How does an antibody get a grip on a surface where charged side chains crowd around a few greasy ones? Burying a charge costs water contacts, so each one needs a partner or a way out to solvent. That is the problem posed by this patch of helices and loops on a replication initiation protein from Gammaproteobacteria. All structures and binding outcomes here are computed predictions, not assay measurements.

The target sequence: MQPYLVHLNQRFTTYELKRIADLTSTHSIRLFELLQQFRSTGFYRVSVAEFRELLELGPSYERYSNLKLKVIDPAIAELREKSGLLVELKTEKKGRAINRLTFTFRDDDQMK

The starting antibody Fv: VH: EVQLVQSGAEVKKPGASVKVSCKASGYTITDYDMYWVRQAPGQGLEWIGEIDPENGSTNFNEKFKSRATLTVDTSTSTAYLELSSLRSEDTAVYYCARDSKDSYWGQGTLVTVSS VL: DIQMTQSPSSLSASVGDRVTITCKASQNTDGAVAWFQQKPGKAPKGLIRSAYSLQSGVPSRFSGSGSGTDFTLTISSLQPEDFATYYCQQLDNDSATFGQGTKVEIK

Here is the predicted structure of the unmutated complex.
Amino acid sequence: MQPYLVHLNQRFTTYELKRIADLTSTHSIRLFELLQQFRSTGFYRVSVAEFRELLELGPSYERYSNLKLKVIDPAIAELREKSGLLVELKTEKKGRAINRLTFTFRDDDQMK
Amino acid sequence: EVQLVQSGAEVKKPGASVKVSCKASGYTITDYDMYWVRQAPGQGLEWIGEIDPENGSTNFNEKFKSRATLTVDTSTSTAYLELSSLRSEDTAVYYCARDSKDSYWGQGTLVTVSS
Amino acid sequence: DIQMTQSPSSLSASVGDRVTITCKASQNTDGAVAWFQQKPGKAPKGLIRSAYSLQSGVPSRFSGSGSGTDFTLTISSLQPEDFATYYCQQLDNDSATFGQGTKVEIK
């Protein structure tokens, strides 16, 4: 009875489809998709290199400060405001470079 | 304490060049991009361009691309904007700013171009 | 290039008023939008980054909202020190563009 939803991602429940419906950034949608694969633990760890590939950034945002300021931070902000997903990020270094990202996340109890 | 301290006011004639400095302290200059903005009297903010201090790569507003040069001297933690072929409409306050979560701006440098 | 159009260009309001300034981008910004306050003779001061996120030391009466192409800065209860010009800025990988500014005058 909802033919326009047939072409959406088959992995999303009706609840998850509502949560992504207001998102406008592909970075936000992709981050939501990645985190939902681990919703039972609320924990997702990934290398910076693999994260960049999963978001299909190509040569853009290679400097980590730009990746964080222009991709990660806006995506986390939109997920909080539009999808009710509260996300925190911790980083780890290898030498001087940030090498690994650890996301912890939970649903906002206030359902926003 | 993060600070960006710019060079003093300049008066130039049309056709000359100006070089504005921006000395960074309180952080390692190669950690963040630096961008430049100007503001003509009574006008809004206009982005000139940005530089990655680690490798020297730049992006420019097309309006300035042929006349502007951005550089960084990492040994002195100082960024530079050079603007050539000056015209009277280049009269403005020029700002450097660090591209970071909390923004930090220089105090501004007035460049006056007059005959 | 993304163009940023602010409205209104100026407004007058009383202390305690709710003030709303809008900024429209010519195309989707991925939420990388900032807001700045500038007082006469001073450098701009950052208020909001990532459309929603208050910068350090910014009073909670300032808030940002919006997504896609439409963004809003709100001052929930205008204070005398909020007399200033406000600018939105979009950021992308290769460029940054400011809106033309909104001057807020206190009656």

Numbering runs sequentially along each chain. Residues marked VH or VL belong to the antibody, and all others to the target. Each step modifies the current lead, initially the starting design, and is compared with it.

## Step 1: VH Y32H, D33F and D99W

VH Tyr32 grazes Arg63, VH Asp33 forms a salt bridge with Arg63 and a hydrogen bond with Asn66, and VH Asp99 pairs with Lys70. How do these swaps alter the interaction?

Result: The predicted interaction is greatly diminished, and the lead stays.

The variant has no reliably modelled placement. Replacing acids that face positive charges with bulky rings is a plausible cause, but no swap can be singled out.

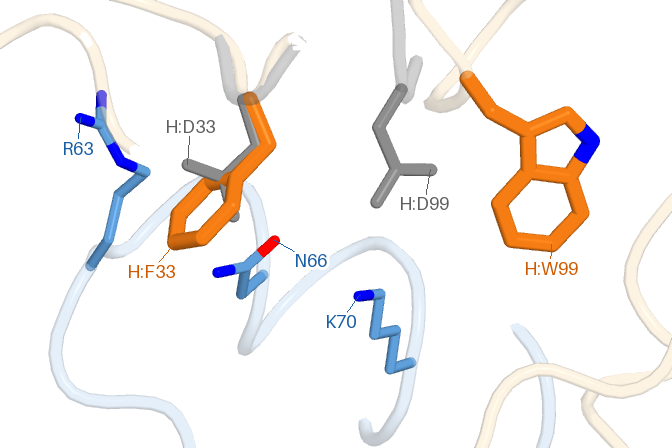
VH D33F and D99W laid onto the earlier design's pose near Arg63, Asn66 and Lys70, with old side chains gray, new ones orange and target residues blue. Each close-up shows one of several predicted models, with close polar atoms joined by dashes; a bond that most other predictions lack is treated as absent in the text.

## Step 2: VH S100G

VH Ser100, in CDR-H3, only brushes Leu69. Does removing its side chain leave affinity intact?

Result: Yes, predicted affinity is about the same. The swap is not kept.

Glycine brushes Leu69 too, so the serine probably adds little. The salt bridge from VH Asp99 to Lys70 disappears without evident cost.

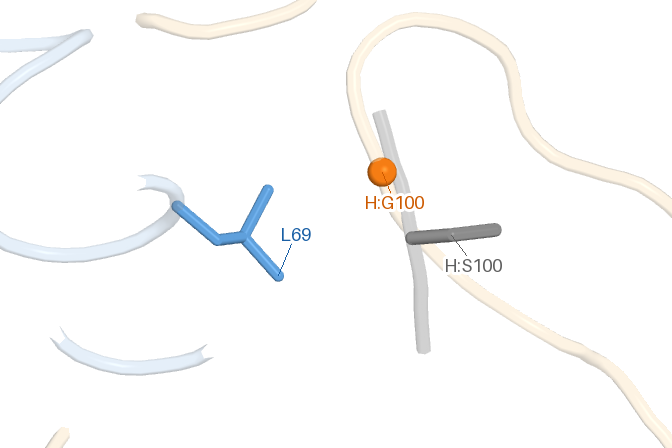
VH S100G beside Leu69.

## Step 3: VH K101D

Next door, VH Lys101 also makes only glancing contact with Leu69. Does reversing its charge make the antibody stick better?

Result: Yes, predicted binding improves, and this becomes the current lead.

VH Asp101 forms a salt bridge with Lys68 and rests against Leu69. Turning a like charge into a partner for Lys68 apparently outweighs being close to the negative Asp73.

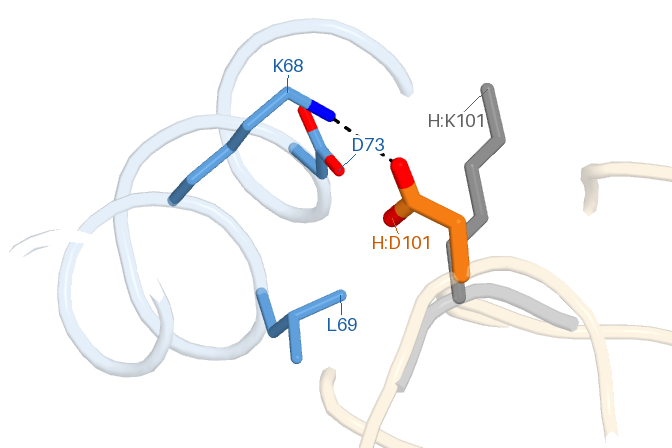
VH K101D with Lys68, Leu69 and Asp73.

## Step 4: VH D52L

VH Asp52, in CDR-H2, lies against Arg63 and forms a salt bridge with it. What consequence does leucine have here?

Result: Computed binding becomes weaker, so the aspartate stays.

Leucine is similar in shape but uncharged, and it finds no lasting contact. Although VH Asp33 and VH Glu54 also serve Arg63, this acid seems not to be spare.

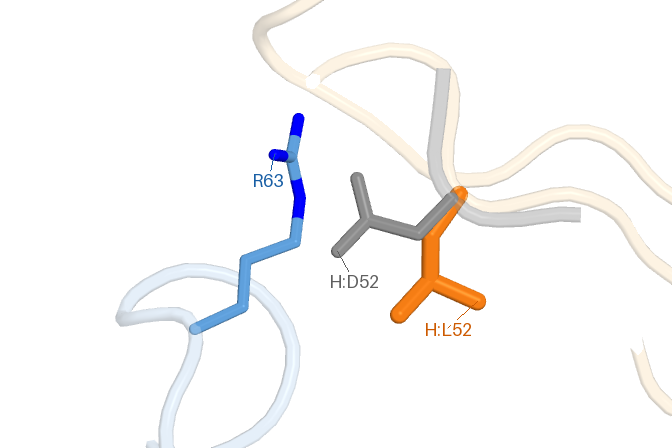
VH D52L beside Arg63.

## Step 5: VL L91Y

VL Leu91, in CDR-L3, just reaches Lys70. Does tyrosine tend to improve or spoil binding?

Result: It improves predicted binding and joins the lead.

The ring lies against Leu69 and Lys70, whose long carbon stem offers nonpolar surface. Elsewhere, VL Asp30 gains a hydrogen bond to the Thr26 backbone, VL Arg49 meets Leu69 and VL Tyr52 meets Glu78, while some packing at Arg63, Leu69 and Ser60 is lost. The benefit may come from both the ring and this resettling.

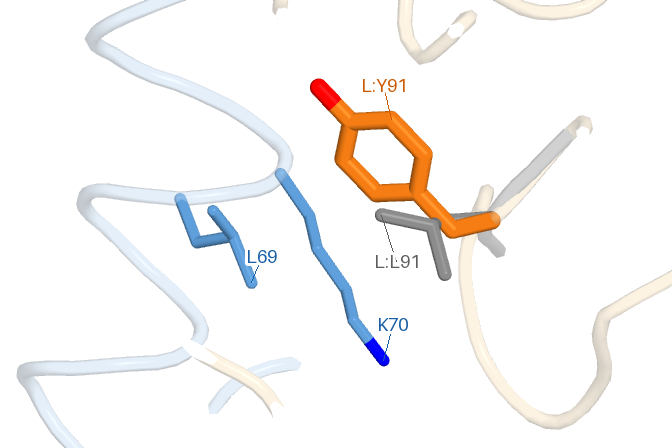
VL L91Y with Leu69 and Lys70.

## Step 6: VL D30G

VL Asp30, in CDR-L1, sits against Ser25 and His27 and hydrogen-bonds to Ser25 and the Thr26 backbone. Is a glycine variant at least as good as the current lead?

Result: No, it is predicted to fall short and is dropped.

Only a faint contact with Ser25 remains, and VL Tyr52 leaves Glu78. Glycine has no side chain to accept hydrogen bonds, which likely explains the loss.

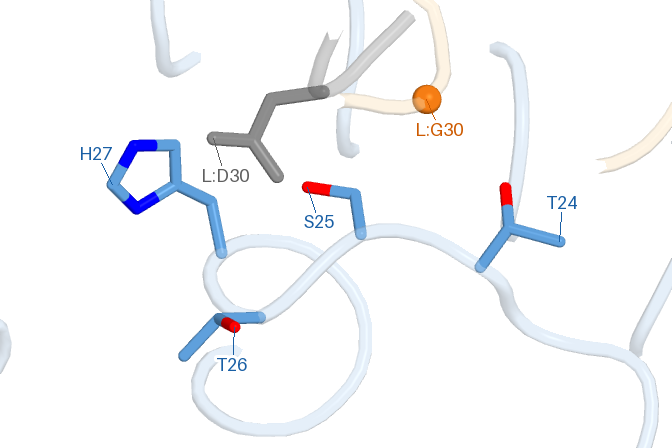
VL D30G with Thr24, Ser25, Thr26 and His27.

## Step 7: VH T30E, VH D99Y and VL Y91M

VH Thr30 hydrogen-bonds to Arg63 through its backbone, VH Asp99 pairs with Lys70, and VL Tyr91 covers Leu69 and Lys70. How does changing all three alter the interaction?

Result: The modelled interaction is enhanced, and all three swaps enter the lead.

VH Glu30 keeps the backbone bond, VH Tyr99 settles against Leu69, and VL Met91 only skims Leu69 and Lys70. Lys70 finds new partners: a hydrogen bond with VH Tyr35 and a salt bridge with VH Glu50. VL Asp30 trades its Thr26 bond for one to His27, and the packing gained by VL Arg49 and VL Tyr52 in step 5 goes. This step alone cannot apportion the credit.

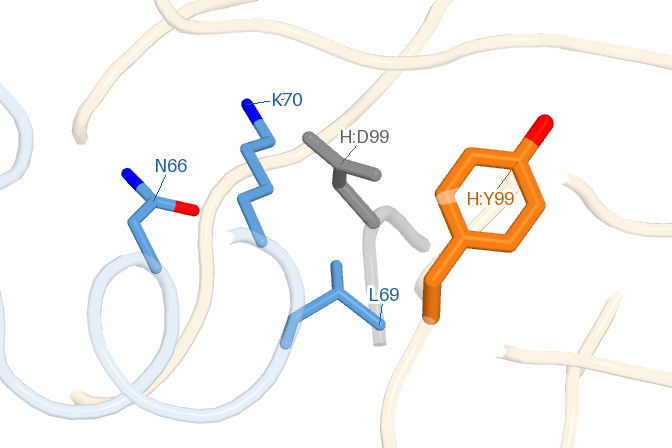
VH D99Y with Asn66, Leu69 and Lys70.

## Step 8: VL S50T

VL Ser50, in CDR-L2, rests against Pro74. Does threonine, one methyl group larger, leave affinity intact?

Result: Yes, expected affinity hardly moves. The lead keeps serine.

Threonine touches Asp73 as well as Pro74, and VL Arg49 is no longer close to the like-charged Lys68. There seems to be room for a methyl, but little reward.

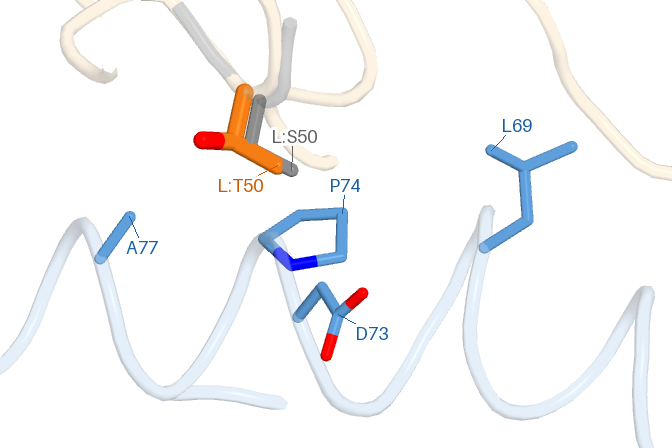
VL S50T with Leu69, Asp73, Pro74 and Ala77.

## Step 9: VL G31D, R49P and N93R

VL Gly31 grazes Pro74. VL Arg49, in the framework, forms a salt bridge with Asp73 while lying near Lys68. VL Asn93 touches Ser60 and Tyr61, hydrogen-bonding to the latter. Do these swaps make the antibody stick better?

Result: No, predicted binding is far worse, and none is kept.

VL Asp31 lands near the like-charged Glu78, and VL Pro49 gives up the Asp73 bridge. VL Arg93 stays against Ser60 and Tyr61, now hydrogen-bonding to Ser60, while VL Asp30 shifts its bonding from Ser25 to Thr26. Repulsion, the lost bridge or proline distorting the framework could each contribute.

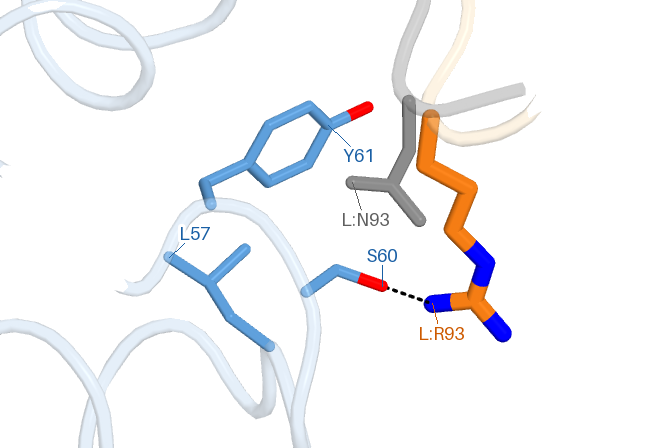
VL N93R with Leu57, Ser60 and Tyr61.

## Step 10: VH Y99D

VH Tyr99 lies against Leu69. What consequence does restoring the original aspartate have?

Result: Predicted binding becomes weaker, so tyrosine stays.

The salt bridge to Lys70 returns, but the Leu69 contact goes, along with hydrogen bonds from VH Tyr35 to Lys70 and from the VH Asp31 backbone to Ser65. This isolates one swap from step 7: in this background, tyrosine helps. With VH Glu50 already serving Lys70, covering Leu69 is probably worth more than another acid.

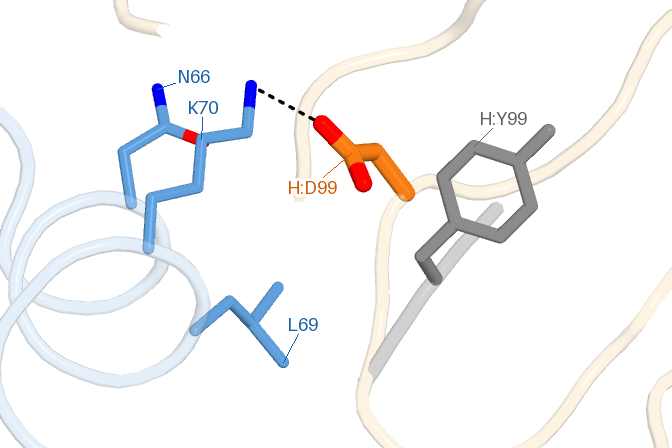
VH Y99D with Asn66, Leu69 and Lys70.

## Step 11: VL S50Y

Back to VL Ser50 and its contact with Pro74. Does an aromatic ring here tend to improve or spoil binding?

Result: It spoils predicted binding badly and is discarded.

Tyrosine reaches Leu69, Asp73 and Pro74 and hydrogen-bonds to Asp73, but VL Arg49 loses its salt bridge to that residue. The ring may be crowding its neighbour out. Touching more of the target need not mean fitting it better.

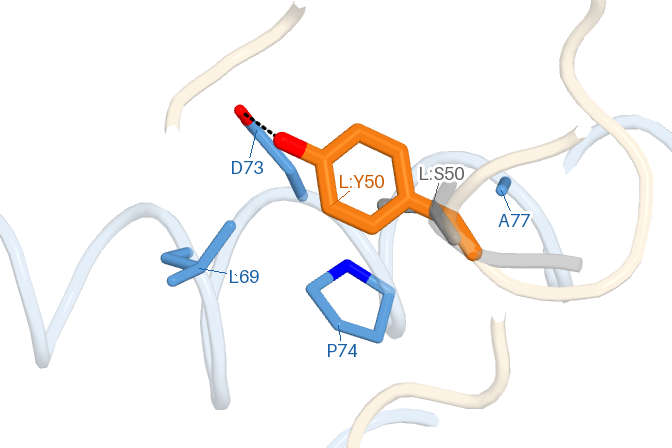
VL S50Y with Leu69, Asp73, Pro74 and Ala77.

## Step 12: VL N93H

VL Asn93, in CDR-L3, touches Ser60 and hydrogen-bonds with Tyr61. Is a histidine variant at least as good as the current lead?

Result: Yes, it roughly matches the lead in the predictions, without replacing it.

Histidine keeps only the packing against Tyr61, and VL Asp30 loses its hydrogen bond to His27. The asparagine's hydrogen bonds appear dispensable, perhaps because water can stand in.

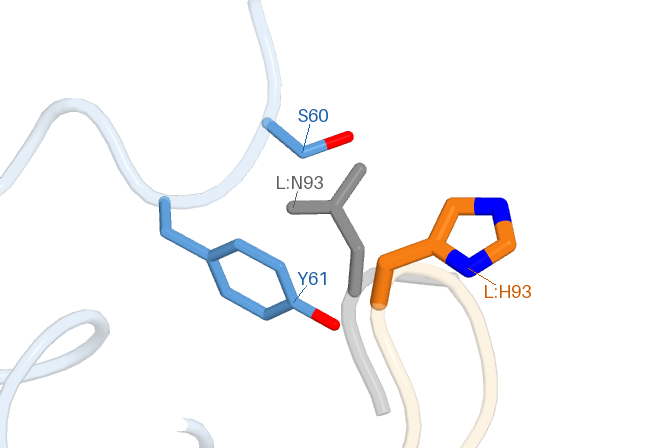
VL N93H with Ser60 and Tyr61.

## Step 13: VL D92W

VL Asp92 hydrogen-bonds to Lys70 through its backbone. How does tryptophan alter the interaction?

Result: The computed interaction is essentially unaltered, and the lead stands.

The large ring merely skims Tyr61. VL Asn93 takes over the backbone bond to Lys70 while giving up contacts with Ser60 and Tyr61. VL Asp94 gains a hydrogen bond to Ser60, and VL Asp30 one to the Thr26 backbone. The exchanges seem to cancel out.

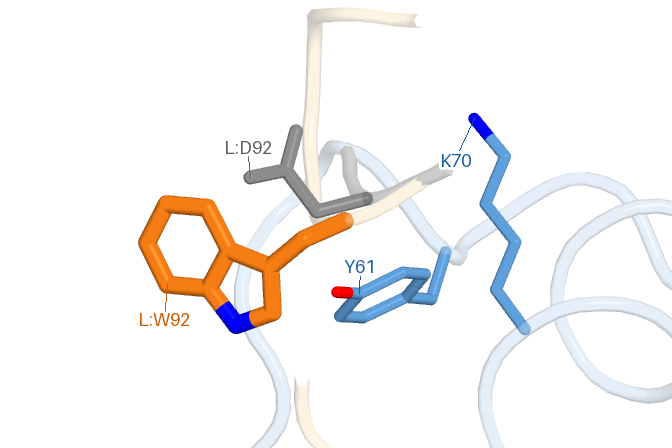
VL D92W with Tyr61 and Lys70.

## Step 14: VH Y32D, VL D30G and VL A96Y

VH Tyr32 rests against Ser65, VL Asp30 hydrogen-bonds to Ser25 and His27, and VL Ala96 has no consistent target contact. Do these swaps leave affinity intact?

Result: No, predicted affinity drops sharply, and the lead is unchanged.

VH Asp32 and VL Gly30 make only fleeting contacts. VL Tyr96 hydrogen-bonds to Lys70, but VH Tyr35 and VH Glu50 lose hold of it, suggesting competition for the lysine. VL D30G was unfavorable alone in step 6, though each swap's share here is unknown.

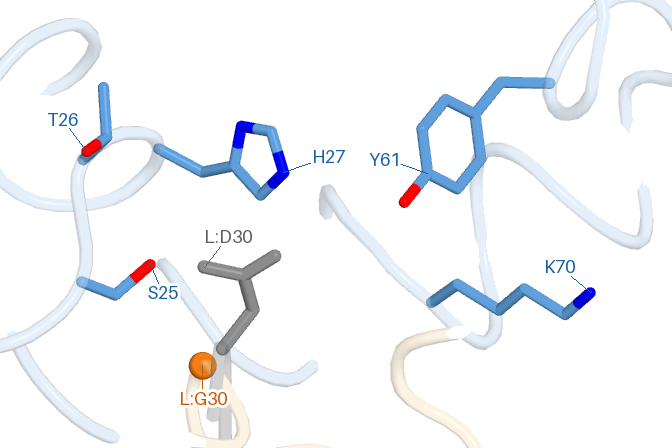
VL D30G with Ser25, Thr26, His27, Tyr61 and Lys70.

## Step 15: VH D101T

VH Asp101 pairs with Lys68 but sits close to Asp73. Does neutral threonine make the antibody stick better?

Result: No, modelled binding gets worse, so aspartate remains.

Threonine avoids the repulsion but hardly reaches Lys68. Aspartate has now beaten both lysine and threonine, which suggests the salt bridge itself matters, beyond simply removing a positive charge.

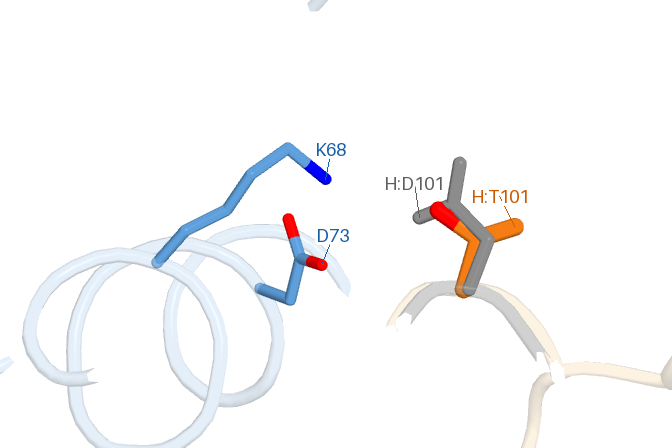
VH D101T with Lys68 and Asp73.

## Step 16: VL S50L

VL Ser50 still sits against Pro74. What consequence does leucine, a larger and nonpolar side chain, have?

Result: Predicted binding becomes much weaker, and the swap is rejected.

No dependable bound arrangement emerges, so there are no contacts to interpret. With threonine tolerated and both tyrosine and leucine costly, limited space is the simplest inference.

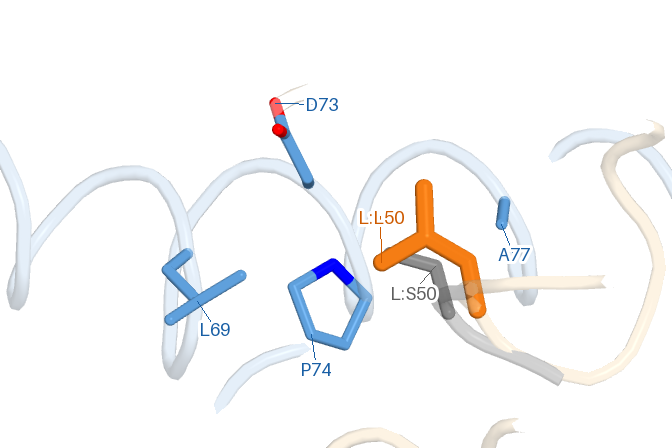
VL S50L with Leu69, Asp73, Pro74 and Ala77.

## What this target wants

The best design is the lead from step 7, carrying VH T30E, D99Y and K101D and VL L91M. It is predicted to bind far better than the starting antibody, with a confidently modelled interface.

Its sequence: VH: EVQLVQSGAEVKKPGASVKVSCKASGYTIEDYDMYWVRQAPGQGLEWIGEIDPENGSTNFNEKFKSRATLTVDTSTSTAYLELSSLRSEDTAVYYCARYSDDSYWGQGTLVTVSS VL: DIQMTQSPSSLSASVGDRVTITCKASQNTDGAVAWFQQKPGKAPKGLIRSAYSLQSGVPSRFSGSGSGTDFTLTISSLQPEDFATYYCQQMDNDSATFGQGTKVEIK

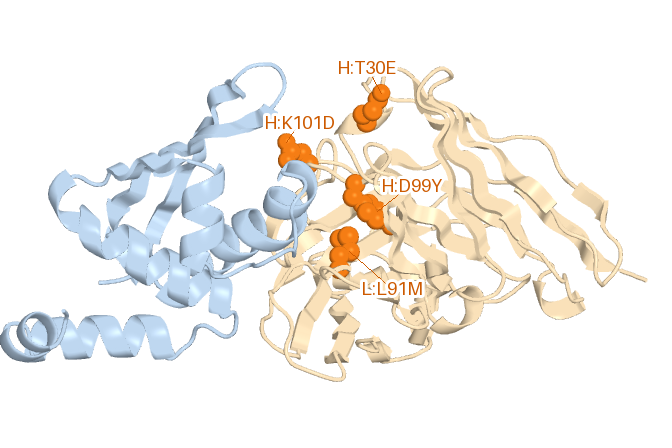
The final complex, with the target pale blue, the antibody pale orange and side chains that differ from the start as orange spheres.

The predictions favor well-placed acids opposite the target's positive charges: VH Asp33, VH Asp52 and VH Glu54 around Arg63, VH Asp101 at Lys68, and VH Glu50 at Lys70, supported by VH Tyr35. Of these, only VH Asp52 and VH Asp101 are tested by single swaps. Once Lys70 has those partners, tyrosine covering Leu69 is favored over another acid at VH 99.

On the light chain, the predictions favor VL Asp30 for hydrogen bonding to Ser25 and His27, and a small serine or threonine at VL 50 beside Pro74. The bridge from VL Arg49 to Asp73 looks worth preserving, though that evidence is indirect. Tyrosine beats leucine at VL 91, while the final methionine is never tested alone. VH 100, VL 92 and VL 93 each tolerate a substitution without gain.

The predictions argue against stripping the acids that face Arg63 and Lys68, cutting VL 30 back to glycine, and adding bulk at VL 50. More tentatively, they discourage an acid near Glu78 and new contacts that displace a charged residue's existing partners.